Client: Which surface does the antibody cover on this death domain-containing protein from Amphimedon queenslandica?

Target: MSTVRRRVFLLGINQLRLVRDVLKESNFIDAKWFDLGVELDLPYPQLKNIEDTYVNNPSRCLRECLSLWLTSANNCTWESLASALERMNQKPAATYGVPFESKLKL

Starting Fv, heavy then light: VH: EVQLVESGGGVVQPGGSLRLSCVASGFALLFYSMNWVRQAPGKGLEWVAFVAGVEGEKYYAESVRGRFTISRDDSKNTVFLQMDSLRPEDTAIYYCAKERFTDIGGEATFYLDHWGQGTLVTVSS VL: QSALTQPASVSGSPGQSITISCTGTSSDSISYLAVSWYRQHPGEAPKAIIFDNSIRPSGISNRFSGSKFGNTASLTISGLQAEDEADYYCAADDDNNNLLFGGGTKVTVL

Here is the predicted structure of the unmutated complex.
Amino acid sequence: MSTVRRRVFLLGINQLRLVRDVLKESNFIDAKWFDLGVELDLPYPQLKNIEDTYVNNPSRCLRECLSLWLTSANNCTWESLASALERMNQKPAATYGVPFESKLKL
Amino acid sequence: EVQLVESGGGVVQPGGSLRLSCVASGFALLFYSMNWVRQAPGKGLEWVAFVAGVEGEKYYAESVRGRFTISRDDSKNTVFLQMDSLRPEDTAIYYCAKERFTDIGGEATFYLDHWGQGTLVTVSS
Amino acid sequence: QSALTQPASVSGSPGQSITISCTGTSSDSISYLAVSWYRQHPGEAPKAIIFDNSIRPSGISNRFSGSKFGNTASLTISGLQAEDEADYYCAADDDNNNLLFGGGTKVTVL
């Protein structure tokens, strides 16, 4: 049990809109939603099911991926999201840095 | 590579004001809580102020509450410490420090994983 | 600092092990809190060496180990080397949203 009150801001499904807004502000590309789901440690079969259900709709797939994360994962925090984004941008060895530190913010 | 670079220190009279800046690079400031920690000459570390990431909640040590204001400009990847009504006891090196979240040990915890080089504030009496 | 007590100094010879204590000033003040440790060489910024009582950040030698038993956290440096001569601080968050540092311990390598 954590006793540190200022520390743990846990995200749940009620923050889905806020998370989506933050990703939009950070220039996240919706088509990369699957890779984000992998770095958030979401189960591959569930990510594949989202992909197959919402074919060619990356915006909806991203929303469903984030919904899955916020309802099923432990300790959803802004930092855990940031860490996933960092790992995603380092795979493959792409030219992008962390999302907000990218030289191209398209 | 994560870097934090403080600036804005200097010599000021008691009752004066200074504004410190901490420019971050190598990570997206928006997601992370940030701290100011100071160290008086020959003394230990003293936490001064905290600002949370996205939510922006702020906390202050009792010794500075009402006189210092922490703020952030995430679009410039910069944290500030506005220091008003300065006193001789505020003389210190001021460090900017980044928090890192971890729950590896089974409990949510934070530690200061990167520190800047510090900037010296001298309040002459 | 009033909340975390460290010895002012600890010394040892090269190759020895030393232990630095960090004790809460009230009977359970850190018993349920995560303690971190920071090393500061002269003229440099502090560097994290232990977090969550016992875990080392990447790049920190396994000569550093941490533990906590009851209201006392401990940092042990084994195989003491000249480069370990520094100031060491424990830290923990309190219930009032303060980050508390211990008073610091100067380690001298004889």
């Amino acid at each position: 049990m954590s006793t540190v009150r200022r520390r743990v801001f846990l995200l749940g499904i009620n923050q889905l809109r806020l998370v989506r807004d933050v990703l939009k502000e950070s220039n996240f590309i919706d088509a990369k939603w699957f890779d984000l789901g992998v770095e958030l440690d979401l189960p591959y079969p569930q990510l594949k099911n989202i992909e197959d259900t919402y074919v060619n709709n990356p915006s909806r797939c991203l929303r469903e991926c984030l919904s899955l994360w916020l309802t099923s994962a432990n300790n959803c925090t802004w930092e855990s999201l940031a860490s996933a984004l960092e790992r995603m941008n380092q795979k493959p060895a792409a030219t992008y840095g962390v999302p907000f530190e990218s030289k191209l913010k398209l | 590579e994560v870097q934090l670079v403080e600036s804005g220190g200097g010599v000021v009279q008691p009752g004066g004001s200074l504004r410190l800046s901490c420019v971050a690079s190598g990570f997206a400031l928006l997601f992370y809580s940030m701290n100011w920690v100071r160290q008086a000459p020959g003394k230990g570390l003293e936490w001064v102020a905290f600002v949370a990431g996205v939510e922006g909640e702020k906390y202050y040590a009792e010794s500075v509450r009402g006189r210092f204001t922490i703020s952030r400009d995430d679009s410039k990847n910069t944290v500030f410490l506005q220091m008003d009504s300065l006193r001789p006891e505020d003389t210190a090196i001021y460090y900017c420090a980044k928090e890192r979240f971890t729950d590896i040990g089974g409990e949510a915890t934070f530690y200061l994983d990167h520190w800047g080089q510090g900037t010296l504030v001298t309040v002459s009496s | 600092q009033s909340a975390l007590t460290q010895p002012a100094s600890v010394s040892g010879s090269p190759g020895q092990s030393i232990t630095i204590s960090c004790t809460g000033t009230s009977s359970d003040s850190i018993s349920y809190l995560a303690v971190s440790w920071y090393r500061q060489h002269p003229g440099e910024a502090p560097k994290a060496i232990i977090f969550d009582n016992s875990i080392r950040p990447s790049g920190i030698s396994n000569r550093f180990s941490g533990s906590k038993f009851g209201n006392t956290a401990s940092l042990t440096i084994s195989g003491l080397q000249a480069e370990d001569e520094a100031d060491y601080y424990c830290a923990a968050d309190d219930d009032n949203n303060n980050l508390l540092f211990g008073g610091g311990t100067k380690v001298t390598v004889l």

Consultant: The site spans the N-terminal loop, neighbouring helices and the C-terminal end. All structures and outcomes here are computed, and none is measured. Numbering is sequential along each chain; antibody residues are marked heavy or light, and unmarked ones are the target's.

Client: What does heavy E99P+R100K+F101L do in CDR-H3?

Consultant: It is expected to hurt. Neither this variant nor the start has a reliable placement, so contacts cannot explain why. The start remains the parent sequence, our best so far.

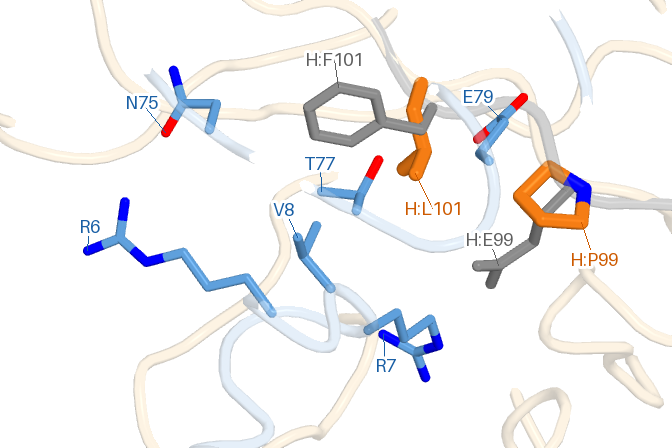
Heavy F101L and E99P near target R6, R7, V8 and E79, with old side chains gray, new ones orange and target residues blue. Here and below, any dashes link polar atoms that lie close in one sampled model; the text counts only contacts that most of the models share.

Client: And heavy Y32K+F101R?

Consultant: This pair is also expected to hurt. Two aromatics in CDR-H1 and CDR-H3 become positive charges, and the placement stays too uncertain to interpret.

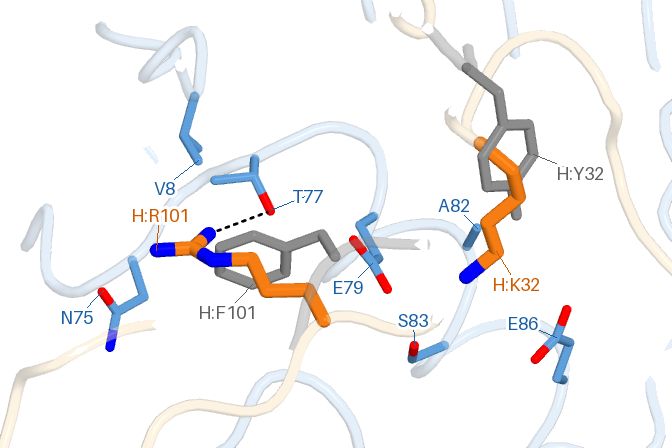
Heavy F101R and Y32K near target V8, E79, A82 and E86.

Client: What about heavy F101L+E107R?

Consultant: It is expected to help, and becomes the parent sequence. A credible complex appears, with heavy L101 against V8, T77 and E79 and a backbone hydrogen bond to E79. Heavy R107 finds no lasting partner, but this trial cannot separate the two edits.

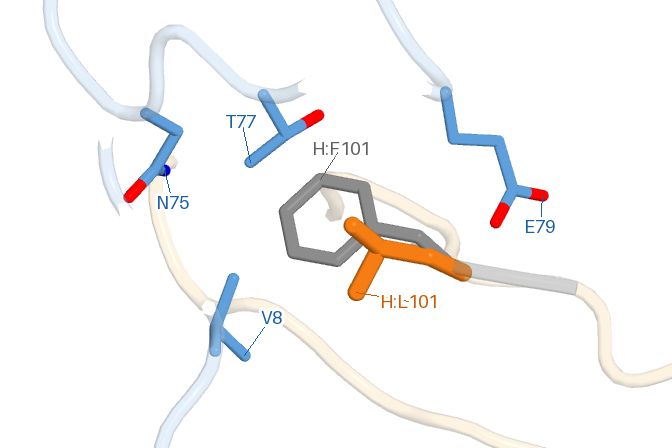
Heavy F101L beside target V8, N75, T77 and E79.

Client: Next, heavy A108L?

Consultant: Expect it to help greatly; it joins the parent sequence. Alanine reaches only V8, whereas leucine also meets N75, probably filling spare room with nonpolar surface. Heavy F110 gains contact with R6, although heavy E99 loses a salt bridge to R5.

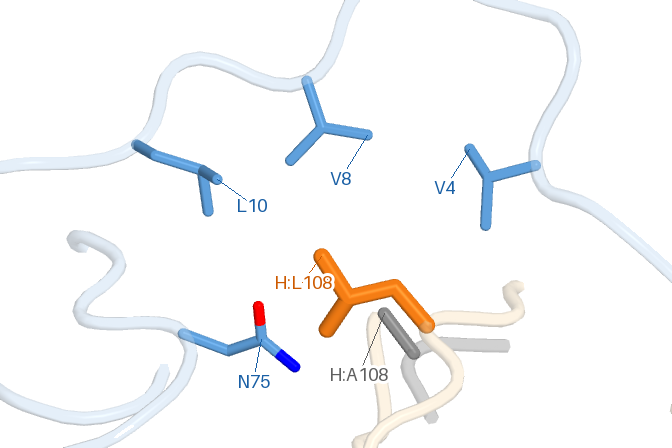
Heavy A108L among target V4, V8, L10 and N75.

Client: How does heavy N35S+L108K fare?

Consultant: It is expected to hurt badly. Lysine keeps leucine's partners, adds V4 and hydrogen-bonds to N75, but may bring charge too near nonpolar residues. Heavy S35, in CDR-H1, loses a faint contact with R6. The heavy E57 salt bridge to R7 and the heavy G106 backbone bond to N75 also go.

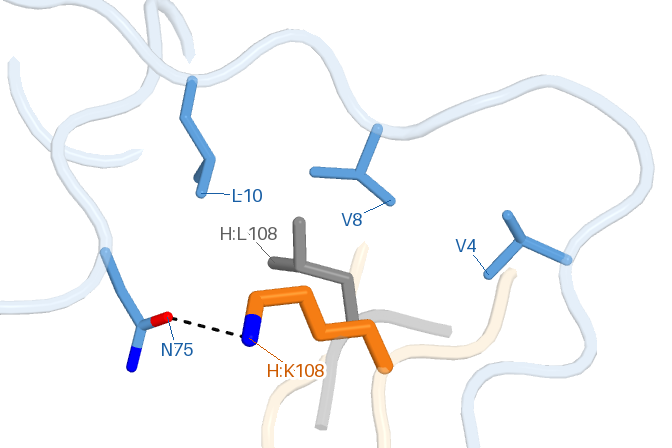
Heavy L108K among target V4, V8, L10 and N75.

Client: And heavy E99K with light N53L+L99G?

Consultant: These are expected to hurt severely, and the placement becomes unreliable. Heavy E99 pairs with R6 in the parent sequence, while neither light residue, in CDR-L2 and CDR-L3, has a stable contact. Repulsion between lysine and arginine is a plausible, though unisolated, cause.

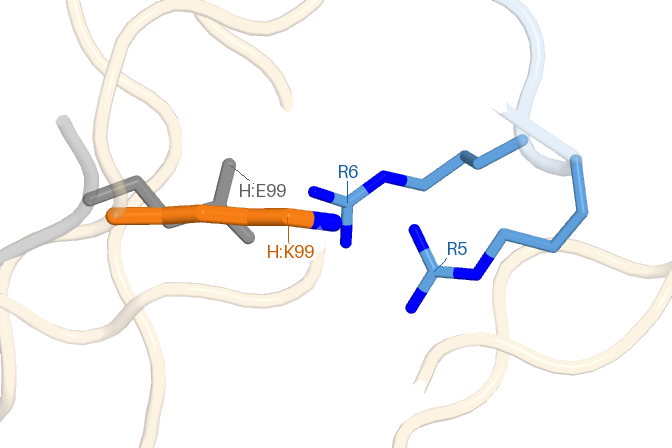
Heavy E99K near target R5 and R6, with the variant laid onto the earlier design's pose.

Client: What happens with heavy E57I in CDR-H2?

Consultant: Little change is expected, so it is not kept. Its salt bridge to R7 disappears, but heavy E99 and F50 switch from R6 to R7, and heavy N35 hydrogen-bonds to R7. That exchange may offset the loss.

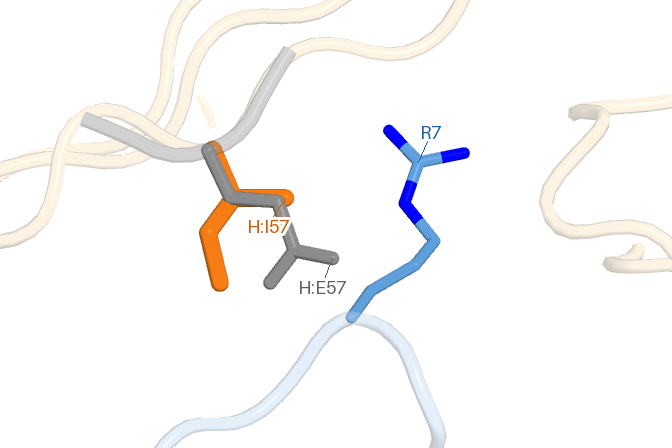
Heavy E57I beside target R7.

Client: How about heavy R100K+L101I+L108F?

Consultant: Together they are expected to hurt. Heavy K100 skims E79 as arginine does, heavy I101 loses T77, and heavy F108 adds R5, L10 and T77. Yet contacts with L18, L104 and R7 drop away elsewhere, so the bulkier ring may disturb the wider fit.

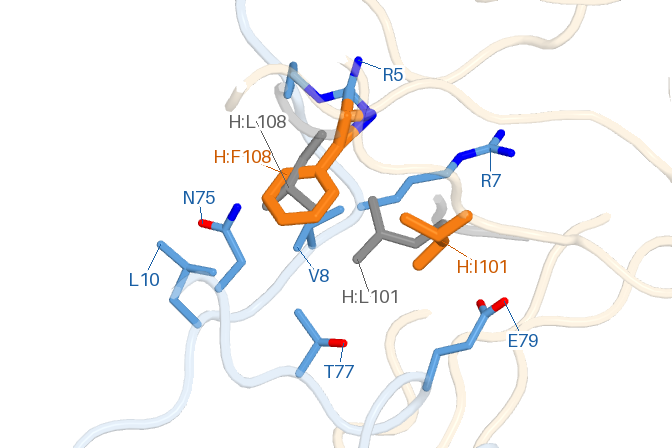
Heavy L108F and L101I near target R5, V8, L10, T77 and E79.

Client: And heavy G26I with light Y32R+L33K?

Consultant: The set is expected to hurt. Heavy I26, in CDR-H1, gains target F100, but CDR-L1 loses its backbone bond to T3 and its grazing contact with S2. The antibody shifts, parting heavy F31 from L104 and breaking the heavy L101 bond to E79. The arginine-rich N-terminus may repel the added charges.

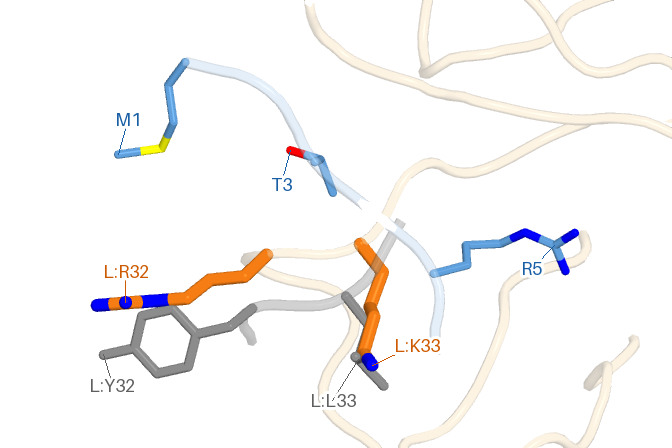
Light Y32R and L33K near target M1, T3 and R5.

Client: What does heavy E99T do?

Consultant: On its own it is expected to hurt. Threonine only brushes E79 and cannot form the salt bridge to R6. Light D95 takes over that pairing, but heavy F50 and F110 leave R6, and heavy E57 leaves R7. The acid seems to organize this basic loop.

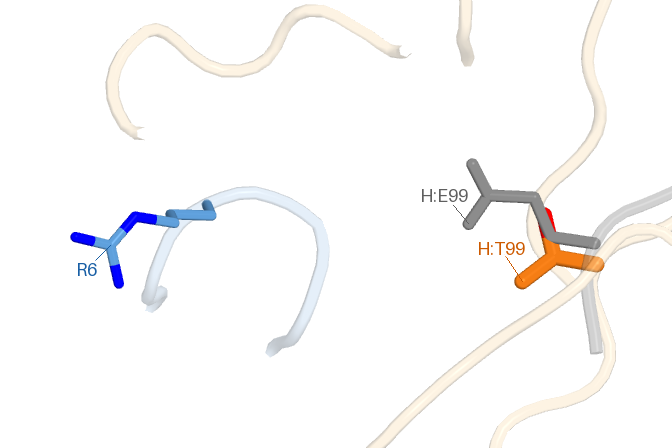
Heavy E99T beside target R6.

Client: And heavy Y32R?

Consultant: It is expected to hurt a great deal. Tyrosine rests against E79 and A82 and hydrogen-bonds to E86. Arginine forms salt bridges with both glutamates but loses A82, and the antibody shifts, giving up contacts with L104 and L18. The ring's fit apparently outweighs charge pairing.

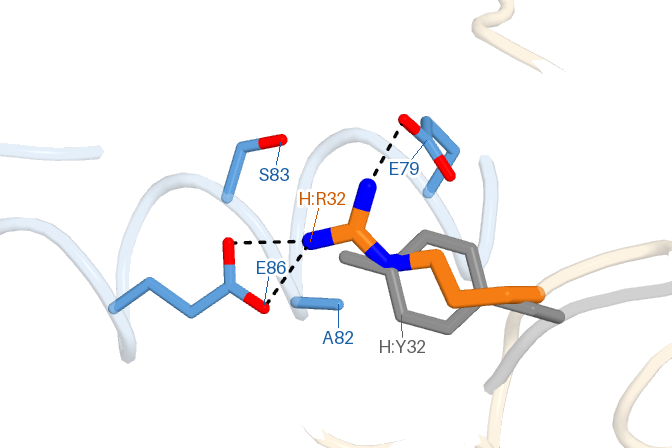
Heavy Y32R beside target E79, A82, S83 and E86.

Client: What about heavy G26R with light N98D?

Consultant: No real difference is expected, and the parent sequence stands. Neither original residue has a lasting contact. Heavy R26 makes none either, and light D98, in CDR-L3, only grazes R6 and R7.

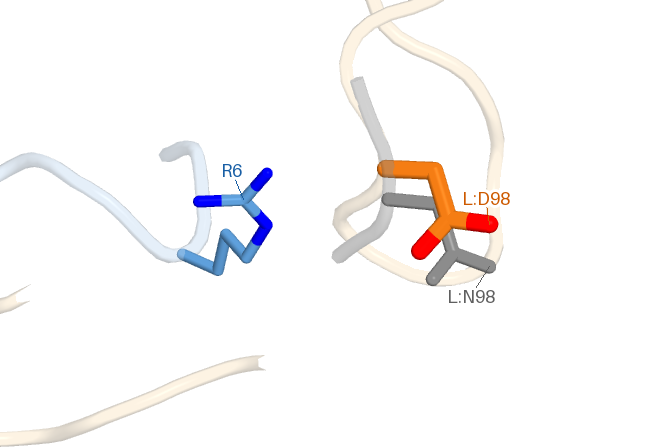
Light N98D beside target R6.

Client: And heavy E57I+L108I with light N53D?

Consultant: This is expected to come out about even, so it is not adopted. Heavy I108 keeps V8 and N75, suggesting that a similar aliphatic shape is tolerated. Heavy I57 trades R7 for F9, heavy F50 moves from R6 to R7 and F9, and light D53 stays out of contact.

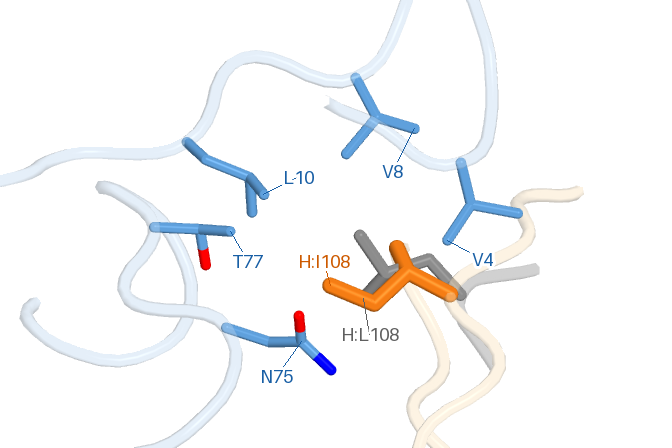
Heavy L108I among target V4, V8, L10, N75 and T77.

Client: How does heavy V54R+L101K with light N97D do?

Consultant: It is expected to hurt heavily. Heavy R54, in CDR-H2, keeps L18 and W78 and adds a salt bridge to E25. Heavy K101 pairs with E79 but loses T77 and the backbone bond. Light D97 moves against R6, and heavy F31 leaves L104. Burying charges at these nonpolar contacts may cost more than the bridges return.

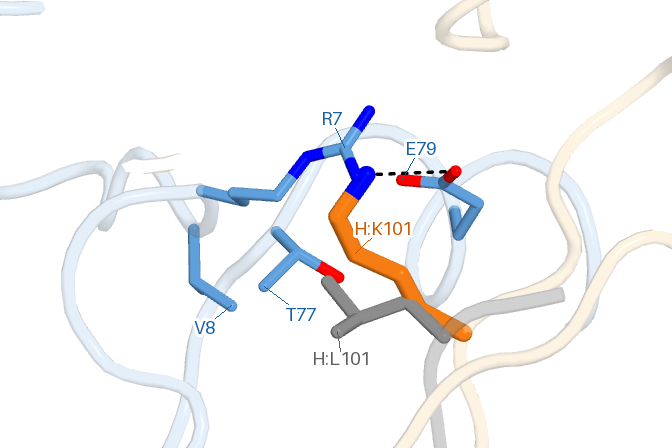
Heavy L101K beside target R7, V8, T77 and E79.

Client: And heavy Y32H with light D94R+L99Q?

Consultant: That is expected to hurt. The smaller histidine only skims E79 and A82, with no bond to E86. Light R94 loses a faint contact with R5, and light Q99 still has no partner. The antibody shifts, losing the heavy A28 contact with L104 and the heavy L101 bond to E79. This fits a preference for tyrosine without isolating it.

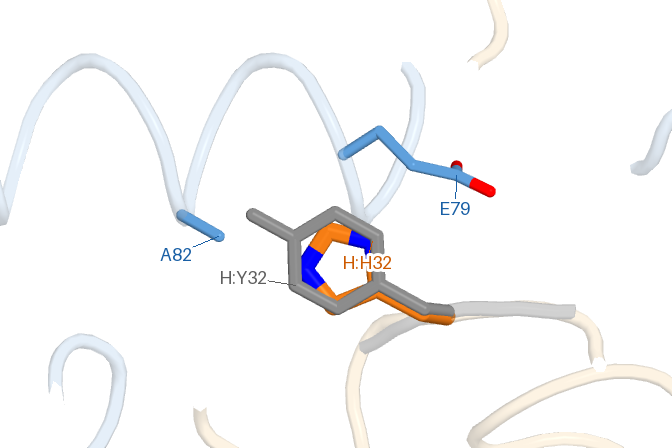
Heavy Y32H beside target E79 and A82, with the old binder laid onto the new pose.

Client: What about heavy L30I+G53P+E57I?

Consultant: These are expected to help, and form the new parent sequence. In CDR-H1, heavy I30 settles against V22, which leucine only grazes. In CDR-H2, heavy P53 meets W78, where glycine has no contact, and heavy I57 swaps R7 for F9. As the antibody shifts, heavy F31 gains L81, heavy N35 and F50 engage R7, and heavy E99 releases R6. Fuller nonpolar coverage is the likely reason. Heavy E57I alone is neutral, but the credit cannot be divided further.

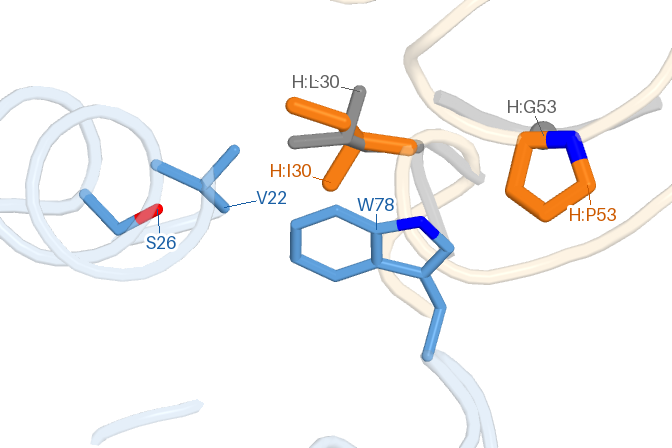
Heavy L30I and G53P near target V22, S26 and W78.

Client: And heavy L108Y?

Consultant: The edit is expected to hurt. Tyrosine keeps V8 and N75, adds L10, and makes hydrogen bonds to N75 and, through backbone, R5. However, heavy G106 loses its bond to N75, so the larger ring may displace its own loop.

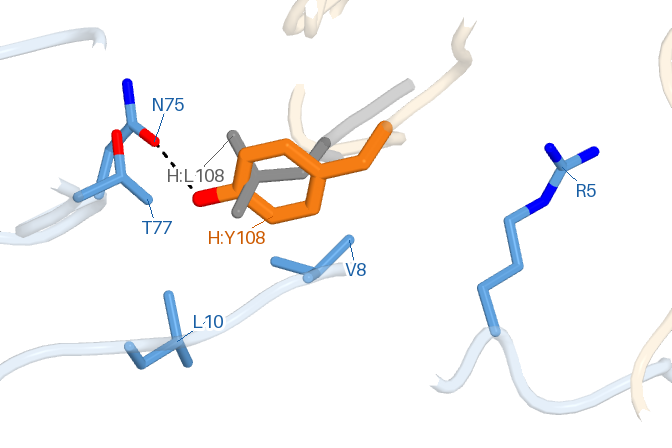
Heavy L108Y among target R5, V8, L10, N75 and T77.

Client: Which design comes out best overall?

Consultant: The one carrying heavy L30I+G53P+E57I+F101L+E107R+A108L, with the light chain unchanged. Its interface is confidently modelled and predicted to be far better than the start's.

Final Fv: VH: EVQLVESGGGVVQPGGSLRLSCVASGFALIFYSMNWVRQAPGKGLEWVAFVAPVEGIKYYAESVRGRFTISRDDSKNTVFLQMDSLRPEDTAIYYCAKERLTDIGGRLTFYLDHWGQGTLVTVSS VL: QSALTQPASVSGSPGQSITISCTGTSSDSISYLAVSWYRQHPGEAPKAIIFDNSIRPSGISNRFSGSKFGNTASLTISGLQAEDEADYYCAADDDNNNLLFGGGTKVTVL

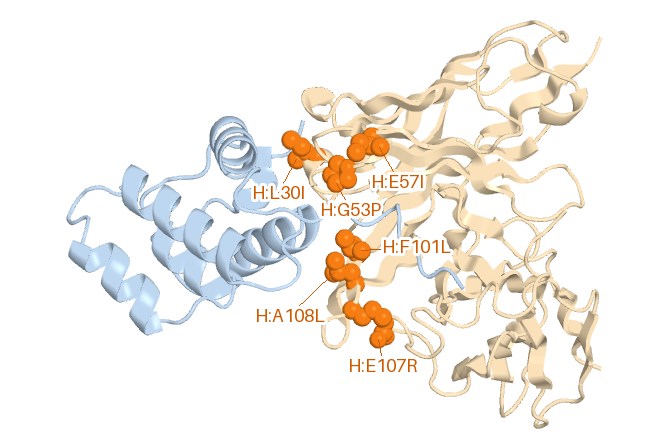
The final complex, with the target pale blue, the binder pale orange and side chains that differ from the start as orange spheres.

Client: So what does this target want from a binder?

Consultant: The predictions favor nonpolar coverage, mainly from the heavy chain. Heavy F31 spans V22, W78, L81, A82, L85 and L104, supported by compact heavy I30, P53 and V54. Heavy Y32 lays its ring against E79 and A82, and heavy F50 and I57 cover F9. Around V8, medium aliphatic side chains suit heavy 101 and 108, alongside backbone bonds from heavy L101 to E79 and heavy G106 to N75.

The basic loop favors an acid at heavy 99, which pairs with R7 in the final model, while heavy N35 and light N97 hydrogen-bond to R7 and R6 respectively.

The predictions argue against removing that acid, putting arginine at heavy 32 or placing a large ring at heavy 108. Positive charges at heavy 54, 101 and 108 also look unfavorable, though only combined edits test them. Above all, avoid adding a local salt bridge or hydrogen bond at the expense of the surrounding fit.